A lone phenylalanine stands on a β-strand of prefoldin subunit 2 from Ustilaginomycotina, the only aromatic residue in a site built from strands, loops and neighbouring helices. The binder considered here is a nanobody (VHH), and the target chain shown may be just one domain of the protein. Nothing has been tested at the bench: all structures and all effects on binding are computed.

The target has this sequence: MALRIQQRRNELQTIVEKIGEIESDADEHRLVIKTLKEVHEREPDRTCFRLVGGVLVERTVKDVLGTLQTTMDGLNKVLVELAKQYKARESELLEMQRELDA

The starting nanobody has this one: QVQLQESGGGLVQAGGSLRLSCAGSGRTSSIYIMAWFRQAPGKEREFVSSIRLSSGTTVYRDSVKGRFTIARDNAANAVYLQMNSLKPEDTAVYYCAAVDRVVMLAYWGQGTQVTVSS

Here is the predicted structure of the unmutated complex.
């Protein structure tokens, strides 16, 4: 019982850490997307760069914005899934603690 | 805004050398990479070399390694491309580019013609 409770705590901590990483990444994407939307309204074909192996590859604001929006959608889906996993594990831990305290 | 002005292009014999200069002015504080690109007639513009302004780290297209050297002068907001052992395939308009760190937006110069003859 005590070992299983500690295993569940460790699993919850891992999920929390992953959620934090994903939320930070999503926030960074949100700020960049806001800036690029402003540029896109005026200059959708303006050059951006992507680094590929240290080499600068030409892209457009329109292309980069589309890619970032897709990535942002993916990050949000991962956050929803991690929140579901956290809630399930937390409920299991609380039940295990009630059993121990009884 | 960042403004870039290239200079130093011209006509040179194969095996010869040229030194290109690119001077930047305006709001340069967000610029962290300066680079050279080139475009030959009928071809897409291609990467030649870059330098990170903070570290001096350089990157070169494979076909120019050992022949071209990029250097910076941060006090002058300038970058240089020393081109040695020039070949006819190096003939192109050479463009200076500056890269904004936040969203990787590009600023371009007007270009300078480099022509390498046999």
């Amino acid at each position: 019982m005590a070992l299983r409770i500690q295993q569940r705590r460790n699993e919850l901590q891992t999920i929390v850490e992953k959620i934090g990483e994903i939320e930070s990444d999503a926030d960074e994407h949100r700020l960049v997307i806001k800036t690029l939307k402003e540029v896109h309204e005026r200059e959708p074909d303006r050059t951006c760069f992507r680094l590929v192996g240290g080499v600068l590859v030409e892209r457009t604001v329109k292309d980069v914005l589309g890619t970032l929006q897709t990535t942002m959608d993916g990050l949000n889906k991962v956050l929803v899934e991690l929140a579901k996993q956290y809630k399930a594990r937390e409920s299991e831990l609380l039940e295990m603690q009630r059993e121990l305290d009884a | 805004q960042v403004q870039l002005q290239e200079s130093g292009g011209g006509l040179v014999q194969a095996g010869g050398s040229l030194r290109l200069s690119c001077a930047g002015s305006g709001r340069t504080s967000s610029i962290y990479i300066m680079a050279w690109f080139r475009q030959a007639p009928g071809k897409e513009r291609e990467f030649v070399s870059s330098i990170r302004l903070s570290s001096g780290t350089t990157v070169y297209r494979d076909s120019v390694k050992g022949r071209f050297t990029i250097a910076r002068d941060n006090a002058a907001n300038a970058v240089y491309l020393q081109m040695n052992s020039l070949k006819p395939e190096d003939t192109a308009v050479y463009y200076c580019a500056a890269v904004d760190r936040v969203v990787m937006l590009a600023y371009w110069g007007q270009g300078t013609q480099v022509t390498v003859s046999s």

Residues are numbered sequentially along each chain, with no antibody numbering scheme. Each step introduces one or more mutations into the parent sequence, the best design up to that point, and is compared with it.

The first step mutates valine 103 to leucine in the nanobody's CDR3, and predicted affinity is essentially unchanged. The starting design cannot be placed reliably on the target, and neither can the mutant, so there are no contacts to compare. The mutation is not kept.

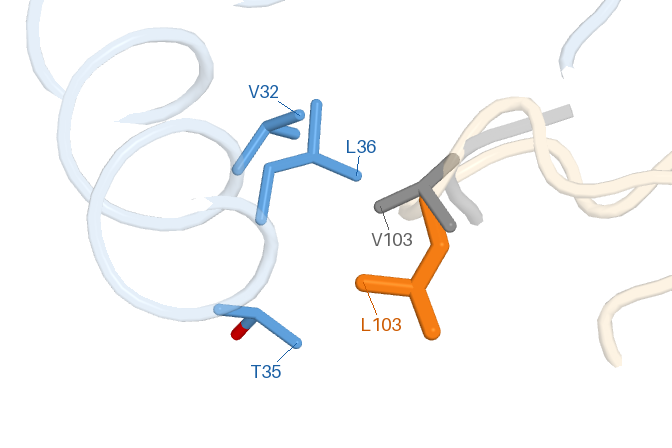
Valine 103 to leucine with target Val32, Thr35 and Leu36; in the close-ups, the old side chain is gray, the new one orange and the target's residues blue. These views use one predicted model apiece and draw its polar contacts as dashes; the discussion ignores those that don't recur across predictions.

The second step, also in CDR3, changes aspartate 100 to glutamate. Predicted affinity increases, and the mutant becomes the parent sequence. The complex now has a pose that can be interpreted, yet Glu100, which carries the same charge one methylene further out, makes no lasting contact with the target. The contacts do not explain the gain.

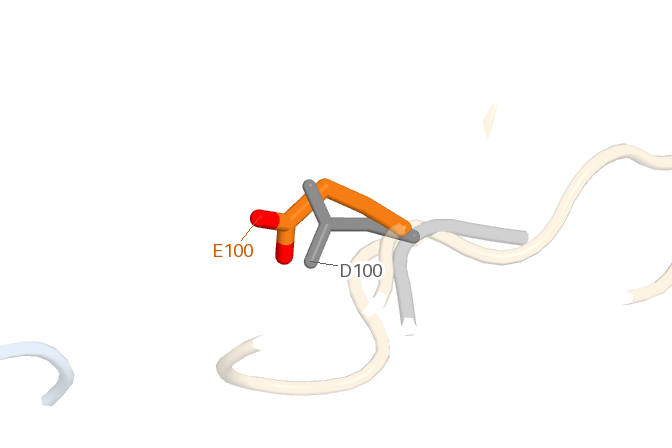
Aspartate 100 to glutamate, with no target residue near enough to be drawn.

Next, valine 59 to threonine in CDR2 is combined with alanine 98 to lysine in CDR3, and predicted affinity is far lower. In the parent, Val59 rests against target Gly54 and Ala98 only grazes target Phe49; the mutant has no reliable placement. A long, charged lysine may be hard to accommodate there, but the two mutations cannot be separated. Both are dropped.

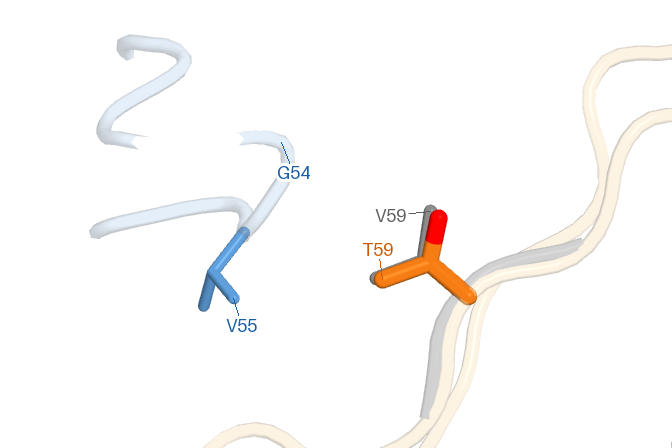
Valine 59 to threonine, laid onto the parent's pose, with target Gly54 and Val55.

Mutating leucine 105 to alanine in CDR3 is expected to reduce affinity greatly. Leu105 lies against Val39 on a target helix and Arg46 in a target loop, and without it the model finds no convincing pose. A methyl group probably cannot replace the nonpolar surface that leucine buries there. The parent stands.

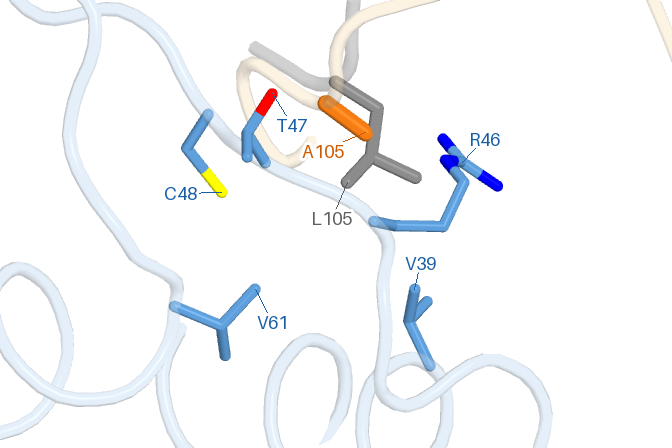
Leucine 105 to alanine, with target Val39, Arg46, Thr47, Cys48 and Val61.

When leucine 105 to glutamine is paired with tyrosine 107 to leucine, predicted affinity decreases sharply. The pose becomes uncertain, and with it both the packing of Leu105 and the glancing contact of Tyr107 with target Arg46. A polar amide seems a poor substitute beside target Val39, although the second mutation may contribute. Neither is retained.

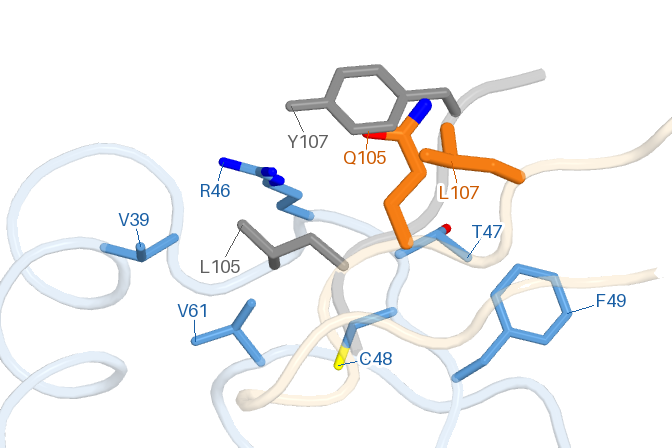
Leucine 105 to glutamine and tyrosine 107 to leucine, with target Val39, Arg46, Thr47, Cys48, Phe49 and Val61.

With leucine 105 to arginine, predicted affinity is much lower, and the mutation is discarded. No dependable pose remains. Arginine would bring a positive charge next to target Arg46 and against the nonpolar Val39, so repulsion and the cost of shedding water are both plausible causes.

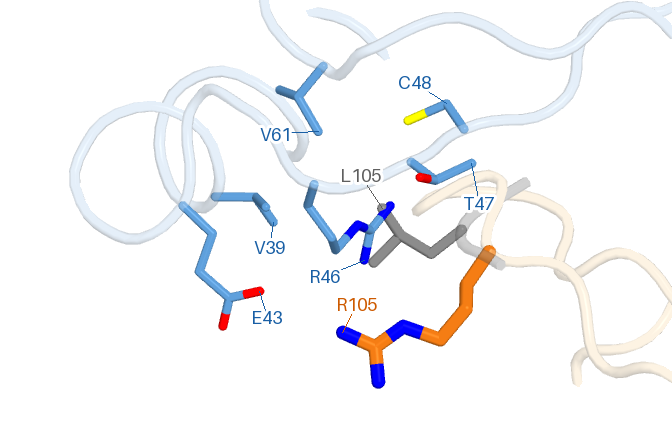
Leucine 105 to arginine, with target Val39, Glu43, Arg46, Thr47, Cys48 and Val61.

The following step changes alanine 106 to phenylalanine, and predicted affinity decreases steeply. Ala106, in CDR3, forms a main-chain hydrogen bond with the backbone of target Thr47 and sits against Thr47 and Phe49. The mutant cannot be positioned with confidence. Backbone pairing holds two chains close together, which probably leaves no room for a ring. Alanine stays.

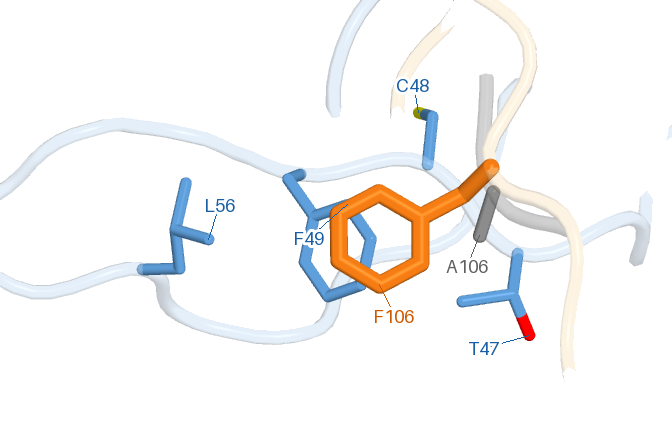
Alanine 106 to phenylalanine, laid onto the parent's pose, with target Thr47, Cys48, Phe49 and Leu56.

Together, methionine 104 to alanine and leucine 105 to lysine are expected to reduce affinity severely. In the parent, Met104 of CDR3 pairs its backbone with that of target Phe49 and lays its side chain on Phe49 and Leu51. The mutant, which has no credible pose, removes most of that side chain and also puts a positive charge where leucine meets target Val39 and Arg46. Either could be responsible, and both are set aside.

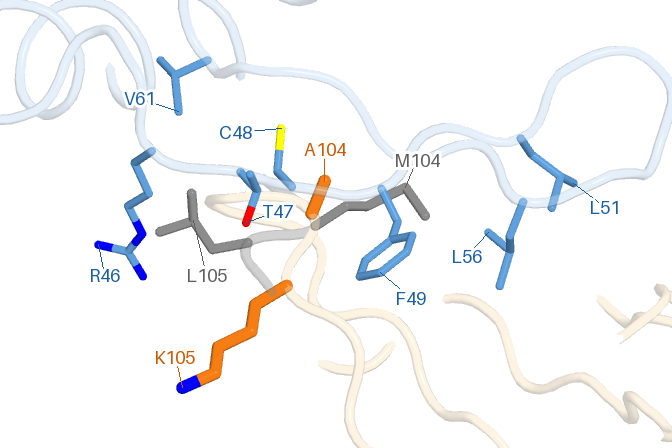
Methionine 104 to alanine and leucine 105 to lysine, with target Arg46, Thr47, Cys48, Phe49, Leu51, Leu56 and Val61.

After alanine 98 to serine, predicted affinity is about the same. Serine brushes target Phe49 as lightly as alanine does. The position apparently tolerates a small polar side chain without profiting from it, and the parent sequence is unchanged.

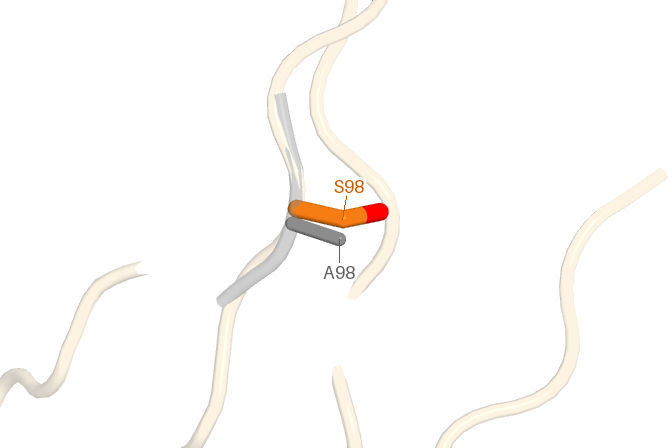
Alanine 98 to serine, with no target residue close enough to appear.

Another step takes valine 103 to threonine. Predicted affinity is higher, and this mutant becomes the parent. Val103 touches Val32, Thr35 and Leu36 on the target helix, whereas Thr103, similar in shape but bearing a hydroxyl, touches only Thr35. Elsewhere, Leu105 gains contact with target Leu36 and Cys48, framework Trp108 gains a hydrogen bond to target Thr47, and Val59 loses its packing on target Gly54. The benefit may therefore come from the way the whole loop settles, rather than from threonine's own contact.

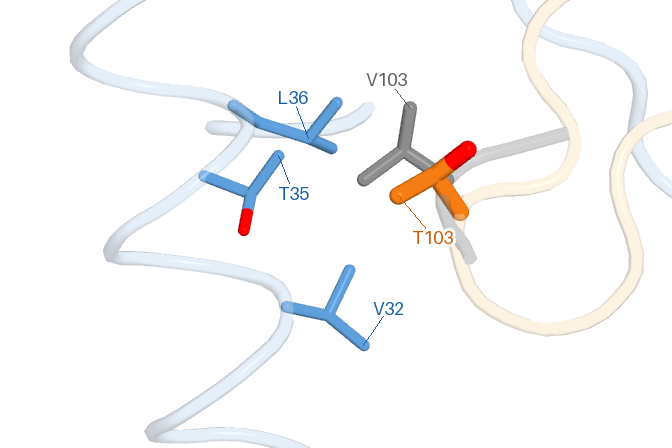
Valine 103 to threonine, with target Val32, Thr35 and Leu36.

On this parent, leucine 105 to isoleucine is expected to reduce affinity. Isoleucine keeps the contacts with target Leu36, Val39 and Arg46 but no longer reaches Cys48, while Thr103 picks up Leu36. The two side chains are isomers, so shape is the likely cause: branching at the β-carbon seems to fit the pocket between helix and strand less well. Leucine is kept.

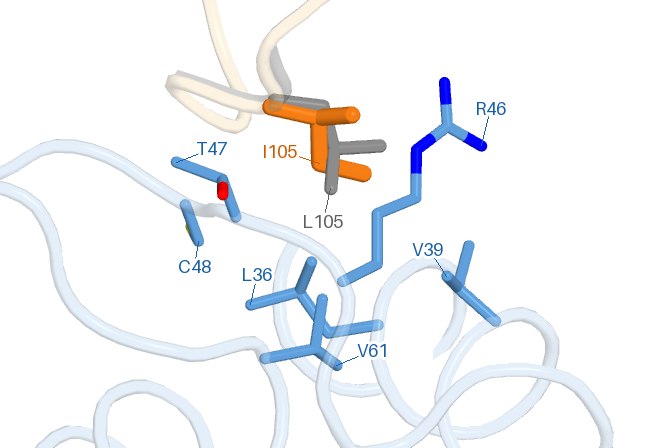
Leucine 105 to isoleucine, with target Leu36, Val39, Arg46, Thr47, Cys48 and Val61.

For leucine 105 to valine, predicted affinity decreases by a wide margin. Valine retains only the contact with target Arg46, giving up Leu36, Val39 and Cys48. Thr103 again meets target Leu36, but the hydrogen bond from Trp108 to target Thr47 disappears. Being hydrophobic appears insufficient when the side chain is too short to span the pocket, and the mutation is not adopted.

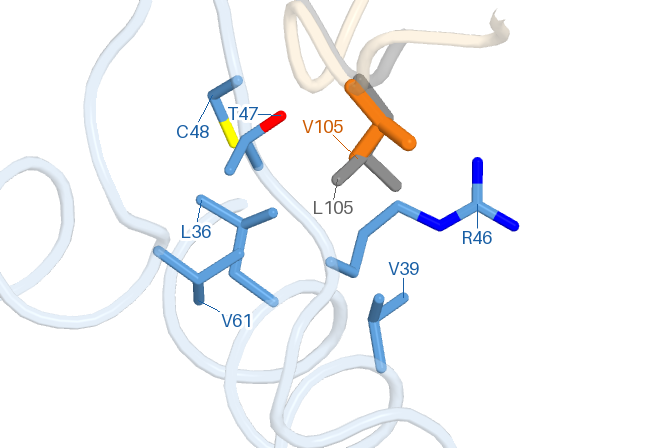
Leucine 105 to valine, with target Leu36, Val39, Arg46, Thr47, Cys48 and Val61.

Isoleucine 33 to aspartate in CDR1 is then introduced along with leucine 105 to tryptophan, and predicted affinity is far lower. The parent's Ile33 leans on target Leu56; the mutant has no trustworthy pose. A carboxylate beside that leucine and an oversized indole in the pocket that holds Leu105 could each do harm, and their shares are unknown. The parent remains.

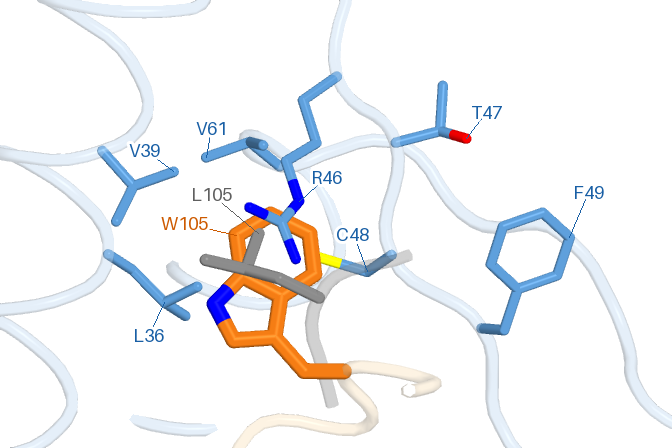
Leucine 105 to tryptophan, with target Leu36, Val39, Arg46, Thr47, Cys48, Phe49 and Val61.

Changing serine 54 to glycine in the nanobody's CDR2 leaves predicted affinity much as it was. Neither residue makes a persistent contact with the target, so removing the side chain has little to disturb. Serine is retained.

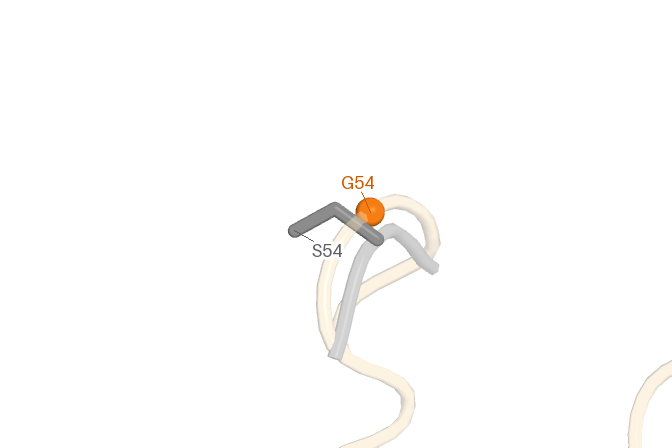
Serine 54 to glycine, with no target residue within drawing range.

In CDR3, arginine 101 to glutamate together with alanine 106 to glycine is expected to enhance affinity, and both pass into the new parent. Position 101 has no stable target contact with either charge. Gly106 preserves the backbone pairing with target Thr47, but gives up alanine's packing on Thr47 and Phe49 and its backbone hydrogen bond to Arg46. Tyr107 now hydrogen-bonds to target Arg46, while framework Phe37 loses contact with target Glu58. Glycine may ease the close approach to the strand, or the charge reversal may act from a distance; neither mutation can be credited alone.

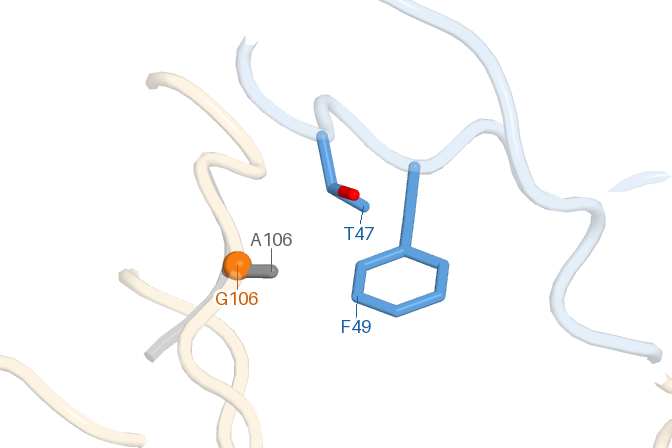
Alanine 106 to glycine, with target Thr47 and Phe49.

With alanine 35 to tryptophan in CDR1, predicted affinity decreases drastically. Ala35 only skims target Leu56, which might suggest a gap to fill, but the mutant loses any well-defined pose. The indole probably crowds either the target or the nanobody's own neighbouring side chains. It is not carried forward.

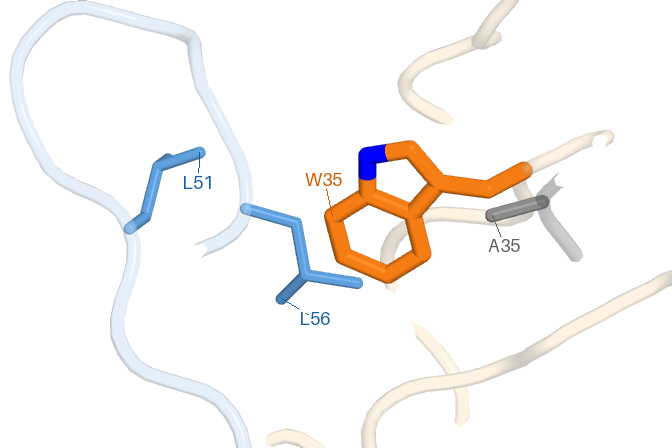
Alanine 35 to tryptophan, with target Leu51 and Leu56.

Tyrosine 107 to tryptophan, in CDR3, has no appreciable effect on predicted affinity. Tyrosine's hydrogen bond to target Arg46 gives way to packing of tryptophan against the same residue. Arginine can both donate hydrogen bonds and lie against aromatic rings, and here the two arrangements seem roughly equivalent. The parent keeps tyrosine.

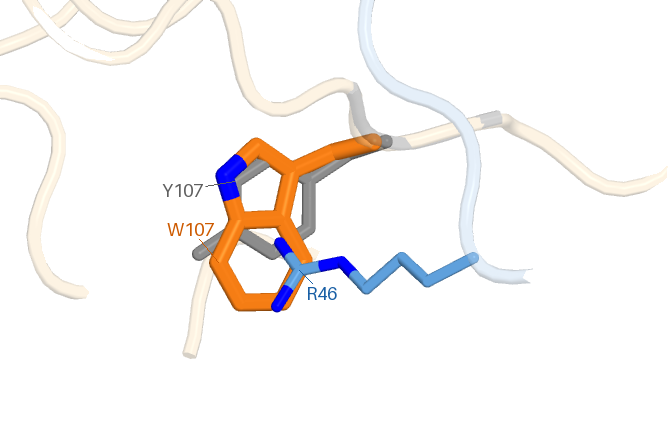
Tyrosine 107 to tryptophan, with target Arg46.

When the mutation is leucine 105 to phenylalanine, predicted affinity is lower. The ring keeps leucine's contacts with target Leu36, Val39, Arg46 and Cys48 and extends to Thr35 and Val61, but the nanobody's Thr103 loses its own contact with Thr35. Touching more of the target need not mean fitting it better, and the rigid ring may nudge the loop out of place. Leucine stays.

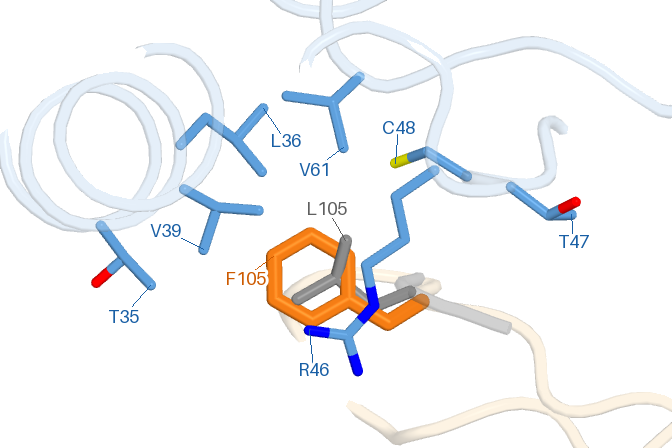
Leucine 105 to phenylalanine, with target Thr35, Leu36, Val39, Arg46, Thr47, Cys48 and Val61.

Valine 59 to leucine in CDR2 leaves predicted affinity about level. The longer side chain rests on target Gly54 and Val55, which valine only just reaches. This added packing, apparently at the rim of the interface, brings no clear benefit, and the mutation is not kept.

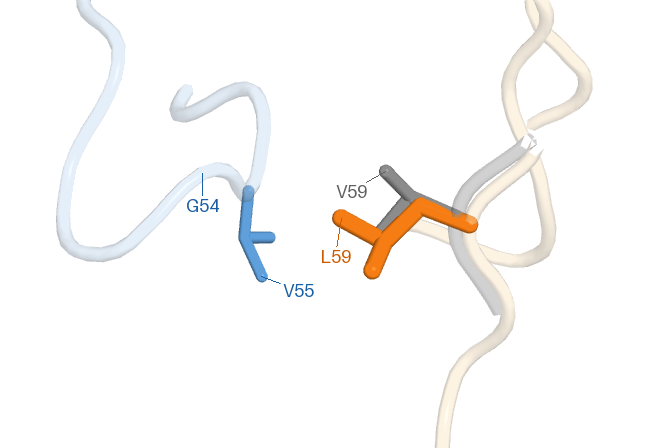
Valine 59 to leucine, with target Gly54 and Val55.

The best design overall carries four mutations, all in CDR3: aspartate 100 to glutamate, arginine 101 to glutamate, valine 103 to threonine and alanine 106 to glycine. Its predicted affinity is far higher than that of the starting nanobody, although the modelled interface is only moderately certain.

Its sequence is as follows: QVQLQESGGGLVQAGGSLRLSCAGSGRTSSIYIMAWFRQAPGKEREFVSSIRLSSGTTVYRDSVKGRFTIARDNAANAVYLQMNSLKPEDTAVYYCAAVEEVTMLGYWGQGTQVTVSS

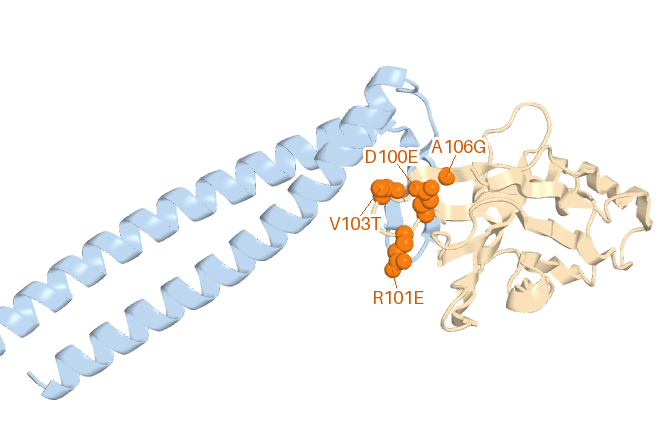
The whole final complex, with the target in pale blue, the nanobody in pale orange and the side chains that differ from the start as orange spheres.

The predictions favor a binder that runs its CDR3 along the target strand, with the backbones of Met104 and Gly106 bonded to target Phe49 and Thr47. Around this pairing they favor a nonpolar cover: the nanobody's Phe37, Ala97, Val99, Met104 and Trp108 on target Phe49, and its Ile33, Phe37, Phe47 and Val99 on target Leu56. Polar contacts complete the site, with the nanobody's Arg45 forming a salt bridge to target Glu58, Tyr107 bonding to Arg46 and Trp108 to Thr47. Most of these supporting residues are never mutated individually, so their importance is inferred from the structure.

The clearest preference is for leucine at binder position 105, set among target Leu36, Val39, Arg46 and Cys48. Isoleucine and phenylalanine are predicted to be poorer, and alanine, valine and arginine much poorer. The predictions also favor glycine or alanine at 106, threonine over valine at 103, and either tyrosine or tryptophan at 107. Glutamate is preferred at 100 for reasons the contacts do not reveal, while glutamate at 101 is supported only in combination with Gly106. Conservative changes at 54, 59 and 98 matter little. What the predictions disfavor most is a large aromatic ring at binder position 35 or 106, and a short or positively charged side chain in place of Leu105.